# Side-chain swaps in a nanobody against a DUF488 domain-containing protein

A surface that mixes charged and oily side chains is awkward to cover. Burying the oily groups is favourable, but any charge buried with them loses its water and needs a polar partner in return. This site on a DUF488 domain-containing protein from Dysgonomonas poses that problem, with leucines and aromatic rings lying among lysines and carboxylates, many of them on loops.

Target sequence: MTEIRLKRVYDEFDESDGYRILIDRLWPRGIKKESLKLDLWDKDIAPSTELRKWFHSDQSGNWNEFVVRYIAELRATNALPELVENIRGKKTITLLYGAKDPEHNQAVVLKDELKKRVDPV

Starting nanobody: QLQLQESGPGLVKPSETLSLTCTVSGGSKGIGNFFWGWIRQPPGKGLEWIGHIFGDIYSYYEPSLENRVTISVDTSKNQFSLKLSSVTAADTAVYYCARVTSLGRFDHRGQGTLVTVSS

Numbering runs sequentially along each chain and follows no antibody scheme. All structures and outcomes here are computed, so each change in binding is a prediction and not a measurement.

At the start, the binder's CDR1 sets K29 between the target's D42 and E82, with N33 and F34 beside target L40. CDR2 meets target K33 and W41, while CDR3 reaches target F13, E15 and the stretch from K37 to D39. Each round applies its swaps to the parent, the best design so far, and is compared with it.

## Round 1: K29I and S102F

With K29I and S102F, the design scores below the parent. Binder K29 forms salt bridges with target D42 and E82, and binder S102 hydrogen-bonds to target D39. Neither isoleucine nor phenylalanine can supply those side-chain bonds, which may explain the drop, although the variant cannot be placed reliably on the target. The starting design remains the parent.

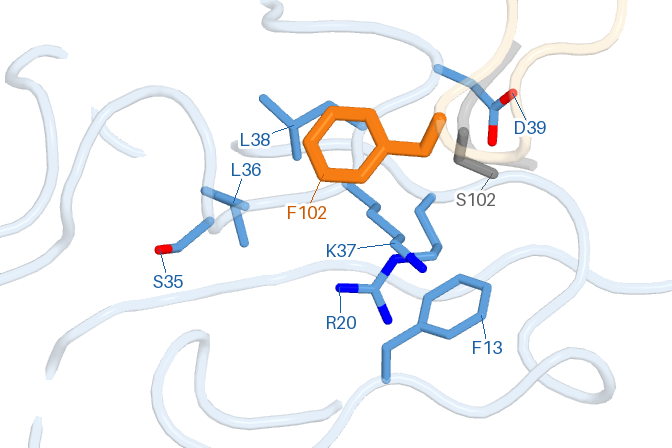
S102F laid onto the parent's pose, with the old side chain gray, the new one orange, and target residues including R20, K37, L38 and D39 blue. Here and below, any dashes link polar atoms that lie close in one sampled model; only those that persist from model to model count as bonds in the text.

## Round 2: S28F and F54I

The pair S28F and F54I also scores below the parent. In CDR1, S28 only grazes the target's helical E82, E85 and N86, a polar setting for a phenyl ring. In CDR2, F54 rests against target W41, and a branched isoleucine may cover that ring less well. The new pose is uncertain, and neither swap is kept.

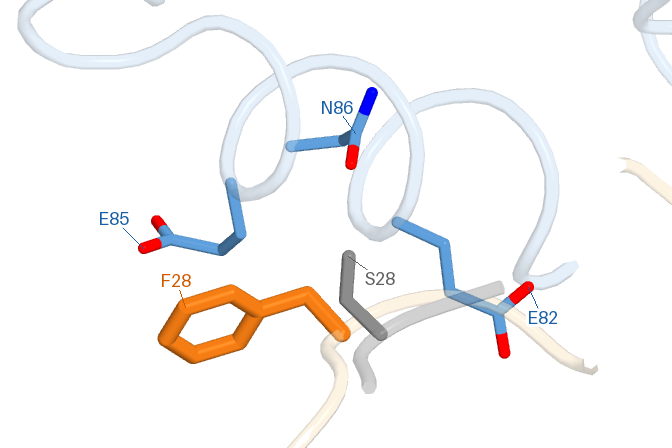
S28F beside target E82, E85 and N86.

## Round 3: F54M and S102A

Combining F54M with S102A gives a design that scores above the parent, and both swaps are carried forward. The flexible M54 keeps the contact with target W41. In CDR3, A102 gives up the serine hydroxyl's bond to target D39 but retains the backbone bond and still lies against target K37 and L38. It adds contact with target R20 and a backbone-to-backbone bond with L38.

Elsewhere, binder N33 gains a hydrogen bond to the backbone of target W41. A small methyl group may let CDR3 settle closer, but its share of the gain cannot be separated from methionine's.

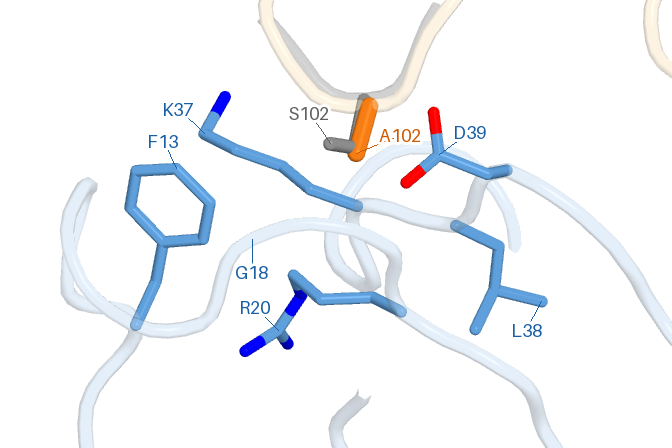
S102A among target R20, K37, L38 and D39.

## Round 4: N33D and F34M

N33D with F34M scores far below the parent. These CDR1 neighbours hold adjacent target residues: N33 hydrogen-bonds to the backbone of W41, and F34 leans on L40. Aspartate replaces a hydrogen-bond donor with a negative charge near target D42, while methionine removes a flat ring. Either could unsettle the loop, though no dependable pose shows how.

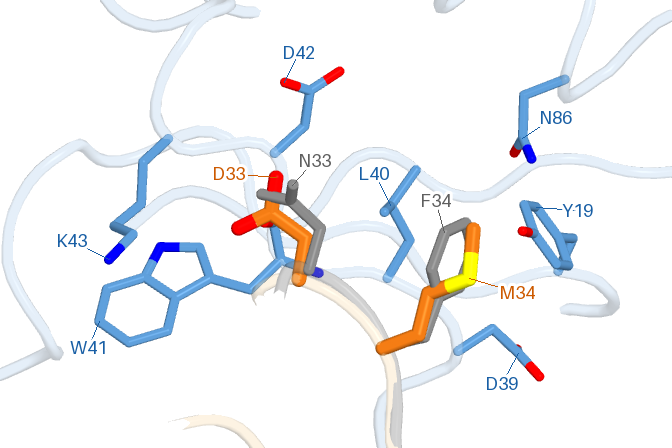
N33D and F34M overlaid on the parent's pose, near target L40, W41 and D42.

## Round 5: F34T and L103K

The variant carrying F34T and L103K scores far below the parent. Threonine offers target L40 much less nonpolar surface than phenylalanine does. In CDR3, L103 lies against target F13 and E15, where a lysine might pair with the glutamate but would also bring charge beside the ring. Lost hydrophobic contact is a plausible cause, with the variant's geometry unresolved.

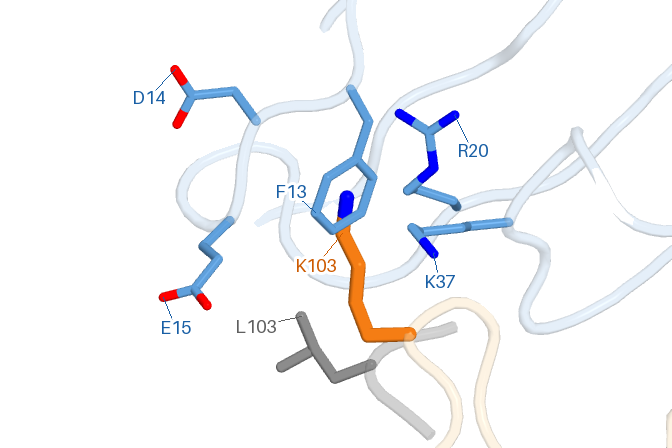
L103K superimposed on the parent's pose, with target F13, D14 and E15.

## Round 6: S28V and N33Y

Introducing S28V and N33Y yields a design that scores below the parent. Binder S28 now touches target E85, and valine has no hydroxyl to offer that acidic helix. Tyrosine at binder position 33 puts a large ring where a compact amide approaches the backbone of target W41. Crowding is possible, but the model gives no trustworthy placement.

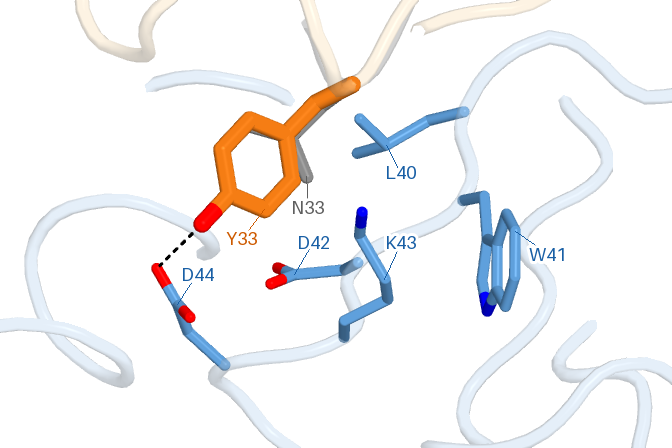
N33Y next to target L40, W41, D42 and K43.

## Round 7: F34T and T101L

Together, F34T and T101L score far below the parent. The binder again loses the ring that covers target L40. In CDR3, T101 only skims target L38 and D39, and leucine adds bulk there with no clear pose resulting. The repeated fall with F34T suggests that the ring matters, though the partner swaps may contribute.

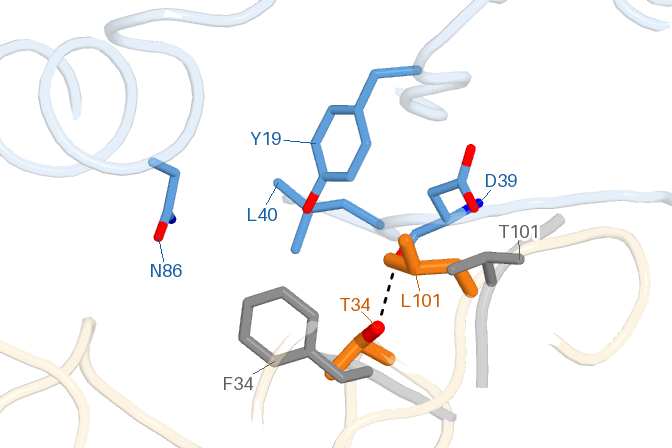
F34T and T101L with target Y19, D39, L40 and N86.

## Round 8: K29I and M54L

When K29I is paired with M54L, the design scores far below the parent. Binder K29 does double duty, lying along target E82 and L83 while its amine pairs with D42. Isoleucine is oily but lacks both the reach and the charge. Leucine at binder position 54 may also fit target W41 differently from unbranched methionine, though the complex is too uncertain to tell.

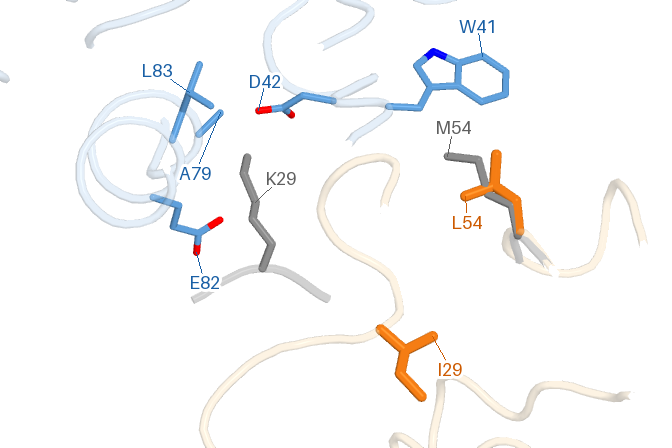
K29I and M54L mapped onto the parent's pose, with target W41, D42, E82 and L83.

## Round 9: K29I and N33R

K29I alongside N33R likewise scores far below the parent. CDR1 keeps its net charge, but loses the lysine that pairs with target D42 and the amide that bonds to the backbone of target W41. No reliable pose emerges. The result suggests that a positive charge elsewhere on the loop cannot stand in for these particular contacts.

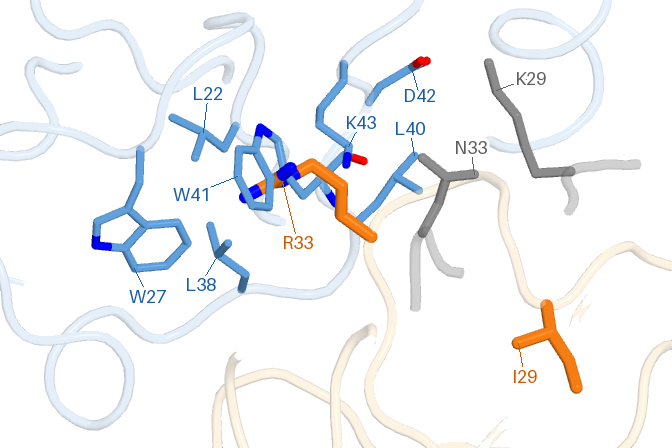
The N33R and K29I variant laid onto the parent's pose, near target W27, L40, W41 and D42.

## Round 10: I57L and Y60K

The design with I57L and Y60K scores above the parent and takes its place. In CDR2, L57 keeps isoleucine's contacts with target K33 and W41 and also reaches W27. Moving the branch one carbon outward plausibly suits these tryptophans.

Binder position 60 has no persistent target contact before or after the swap, while binder K29 regains its salt bridge with target E82. Leucine offers the more visible explanation, but an indirect effect of K60 remains possible.

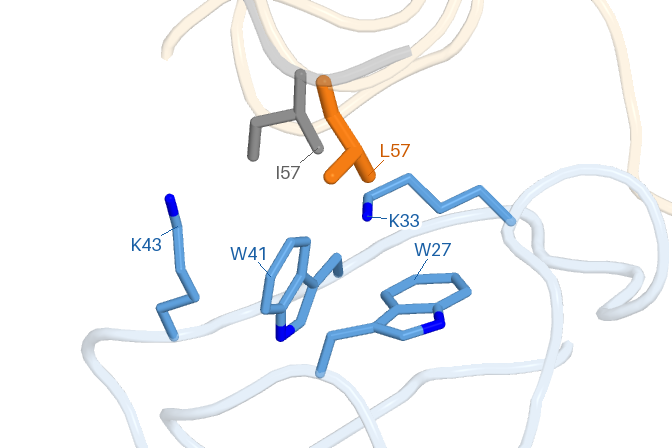
I57L among target W27, K33, W41 and K43.

## Round 11: M54L and A102F

M54L combined with A102F scores far below the new parent. Binder A102 sits against target R20, K37 and L38 and makes a backbone hydrogen bond with D39. A phenyl ring there could push the chains apart. The variant has no settled pose, so any cost of changing the binder's methionine against target W41 stays unknown.

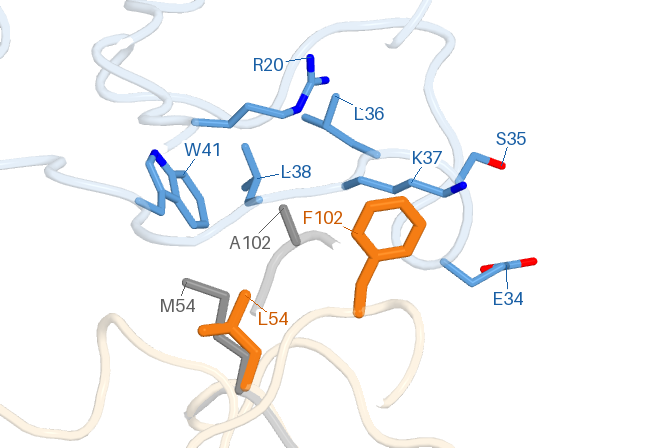
A102F and M54L overlaid on the parent's pose, with target R20, K37, L38 and W41.

## Round 12: K29G and V100I

After K29G and V100I, the design scores far below the parent. Glycine removes the side chain that bridges target D42 and E82, bonds to the backbone of A79 and touches L83. It may also loosen CDR1. Since V100 in CDR3 has no lasting target contact, the lysine is the likelier loss, although the variant cannot be positioned with confidence.

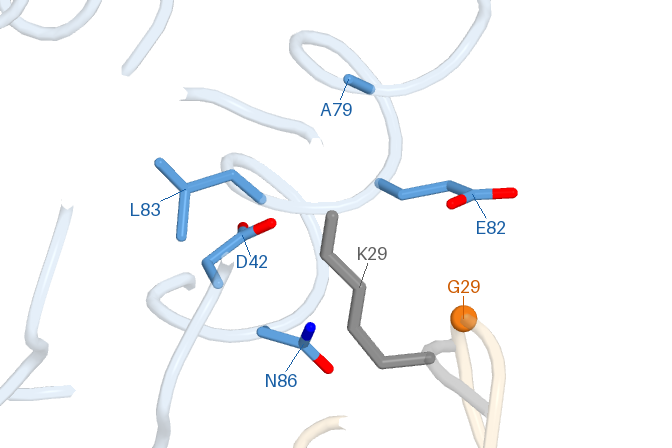
K29G facing target D42, A79, E82 and L83.

## Round 13: F34Y and L57I

F34Y and L57I produce a variant that scores far below the parent. Tyrosine adds a hydroxyl to the binder ring beside target L40, where burying it could be costly. Isoleucine restores the binder residue that earlier did not reach target W27. With no credible pose, the contacts do not fully explain so large a fall from such modest changes.

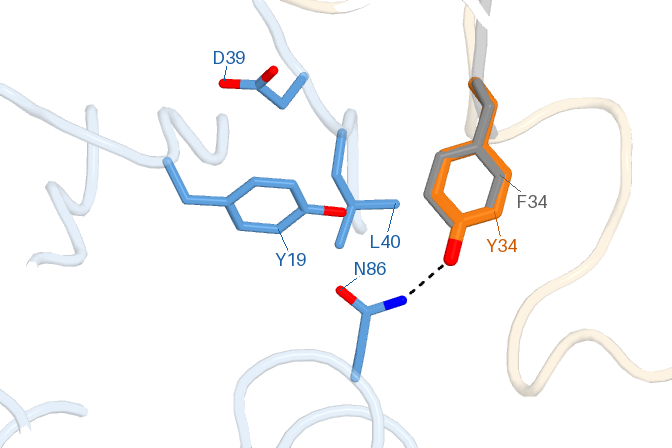
F34Y beside target Y19, D39, L40 and N86.

## Round 14: F35W and R105D

With F35W and R105D, the design scores above the parent, and both swaps are retained. Direct contacts explain little: F35 in CDR1 rests on target L38, whereas W35 only brushes target K33 and L38. Position 105 in CDR3 holds no steady contact as either residue.

Elsewhere, binder K29 settles against target D42, and binder R99 no longer sits close to the like charge of target K90. Reduced repulsion may contribute, but neither swap can be credited alone.

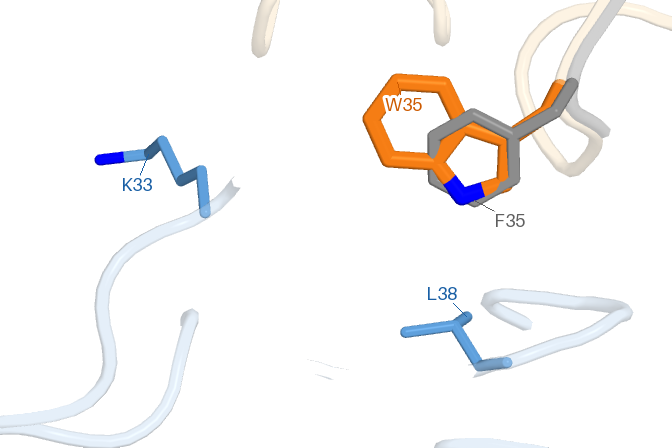
F35W with target K33 and L38.

## Round 15: S28R and A102F

The combination of S28R and A102F scores far below the parent. Binder S28 now hydrogen-bonds to the backbone of target E82 and touches E85. Arginine complements the helix's charge but may be unable to copy that short-range bond. Phenylalanine again replaces the binder's small A102 against target R20 and K37 to D39. Crowding would fit every phenylalanine tried there, though this pose too is unresolved.

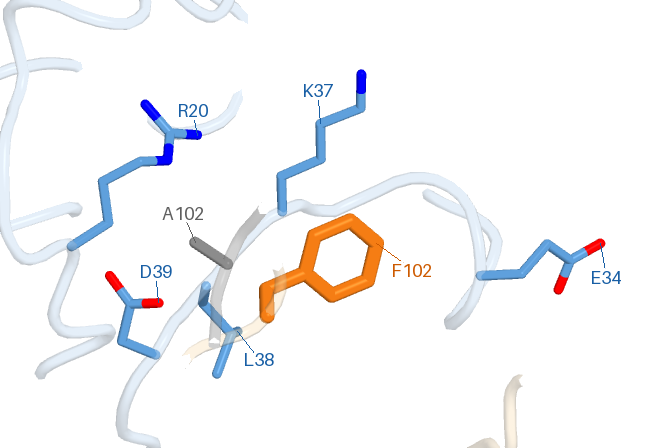
A102F among target R20, K37, L38 and D39.

## Round 16: K29A and F34K

K29A with F34K scores far below the parent. Alanine cannot form the binder's salt bridge to target D42, and lysine puts a charge where a ring covers target L40. The variant lacks a reliable placement, but the likely lesson is that CDR1 needs its charge facing the acids and its nonpolar surface facing the leucine.

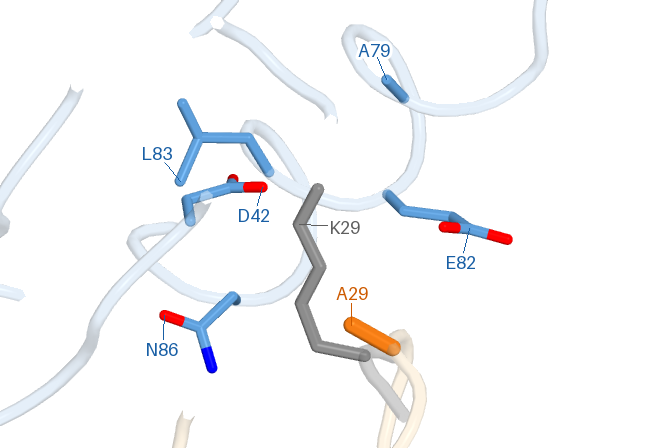
K29A superimposed on the parent's pose, with target D42, A79, E82 and L83.

## Round 17: S28K and M54I

The design bearing S28K and M54I scores below the parent. Binder K28 loses serine's hydrogen bond to the backbone of target E82 and makes only glancing contact with E82 and E85, so opposite charges yield no salt bridge. Binder I54 still meets target W41, as methionine does. The lost bond is the clearer change, though isoleucine's shape may also count.

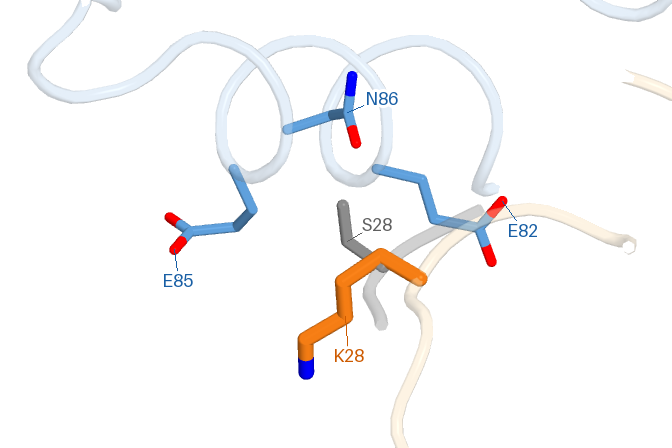
S28K near target E82, E85 and N86.

## Round 18: Y58H and R99H

Y58H together with R99H scores far below the parent. In CDR2, Y58 lies against target K33 and E34; histidine keeps E34 and hydrogen-bonds to it, but lets go of K33. In CDR3, H99 grazes target D39, whereas arginine has no steady partner. Binder N33 also loses a hydrogen bond to the backbone of target W41. The new bond apparently fails to offset these losses, though they may not explain the whole drop.

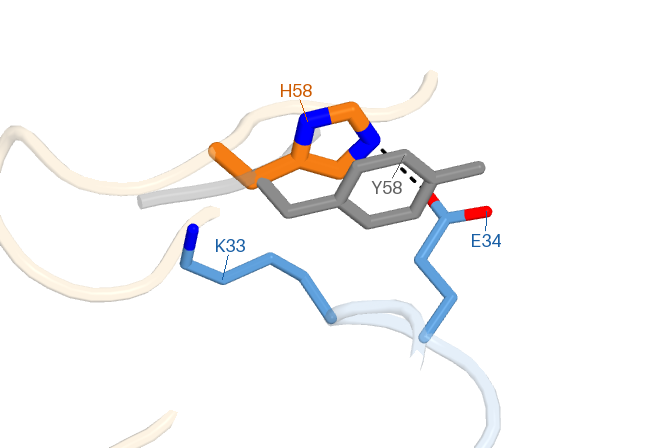
Y58H beside target K33 and E34.

## Round 19: M54Y and Y58G

Swapping in M54Y and Y58G gives a design that scores above the parent, and both are kept. Binder Y54 leaves methionine's partner, target W41, and lies against target K33 and E34, the residues that binder Y58 covers in the parent. Binder G58 scarcely reaches K33, while binder W35 now rests on target W27 and L38.

Removing one tyrosine may make room for the other, preserving a ring against the carbon stretches of these charged side chains. The swaps may therefore cooperate, but neither is tested alone.

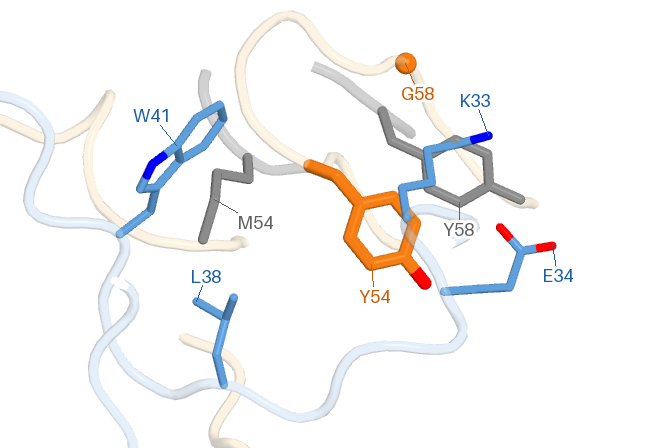
M54Y and Y58G with target K33, E34, L38 and W41.

## The design with F35W, F54Y, I57L, Y58G, Y60K, S102A and R105D

The product of round 19 is the best design overall and scores far above the starting nanobody. Its interface is predicted with moderate confidence.

Final sequence: QLQLQESGPGLVKPSETLSLTCTVSGGSKGIGNFWWGWIRQPPGKGLEWIGHIYGDLGSKYEPSLENRVTISVDTSKNQFSLKLSSVTAADTAVYYCARVTALGDFDHRGQGTLVTVSS

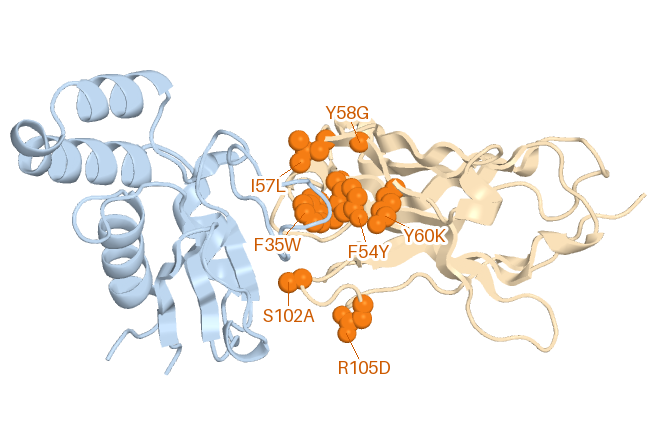
The whole final complex, with the target pale blue, the binder pale orange and the side chains that differ from the start as orange spheres.

## What this target asks of a binder

Because the swaps come in pairs, each positional preference is an inference. In CDR1, the predictions favor a long, positive K29 between target D42 and E82, a compact N33 against the backbone of target W41, and a nonpolar F34 ring on target L40. Every variant that alters one of these scores below its parent. Binder W35 adds a broad aromatic surface against target W27 and L38.

In CDR2, the predictions favor leucine at 57 against target W27, K33 and W41, and tyrosine at 54 against target K33 and E34, paired with glycine at 58. Binder K60 also touches target E34 in the final model. In CDR3, they favor a small alanine at 102, which allows a backbone hydrogen bond with target D39, and a nonpolar L103 against target F13.

The changes to avoid in the binder, on these predictions, are bulk at 102, larger replacements for S28, branched aliphatic residues at 54, and positive charges added merely because acidic target residues lie nearby.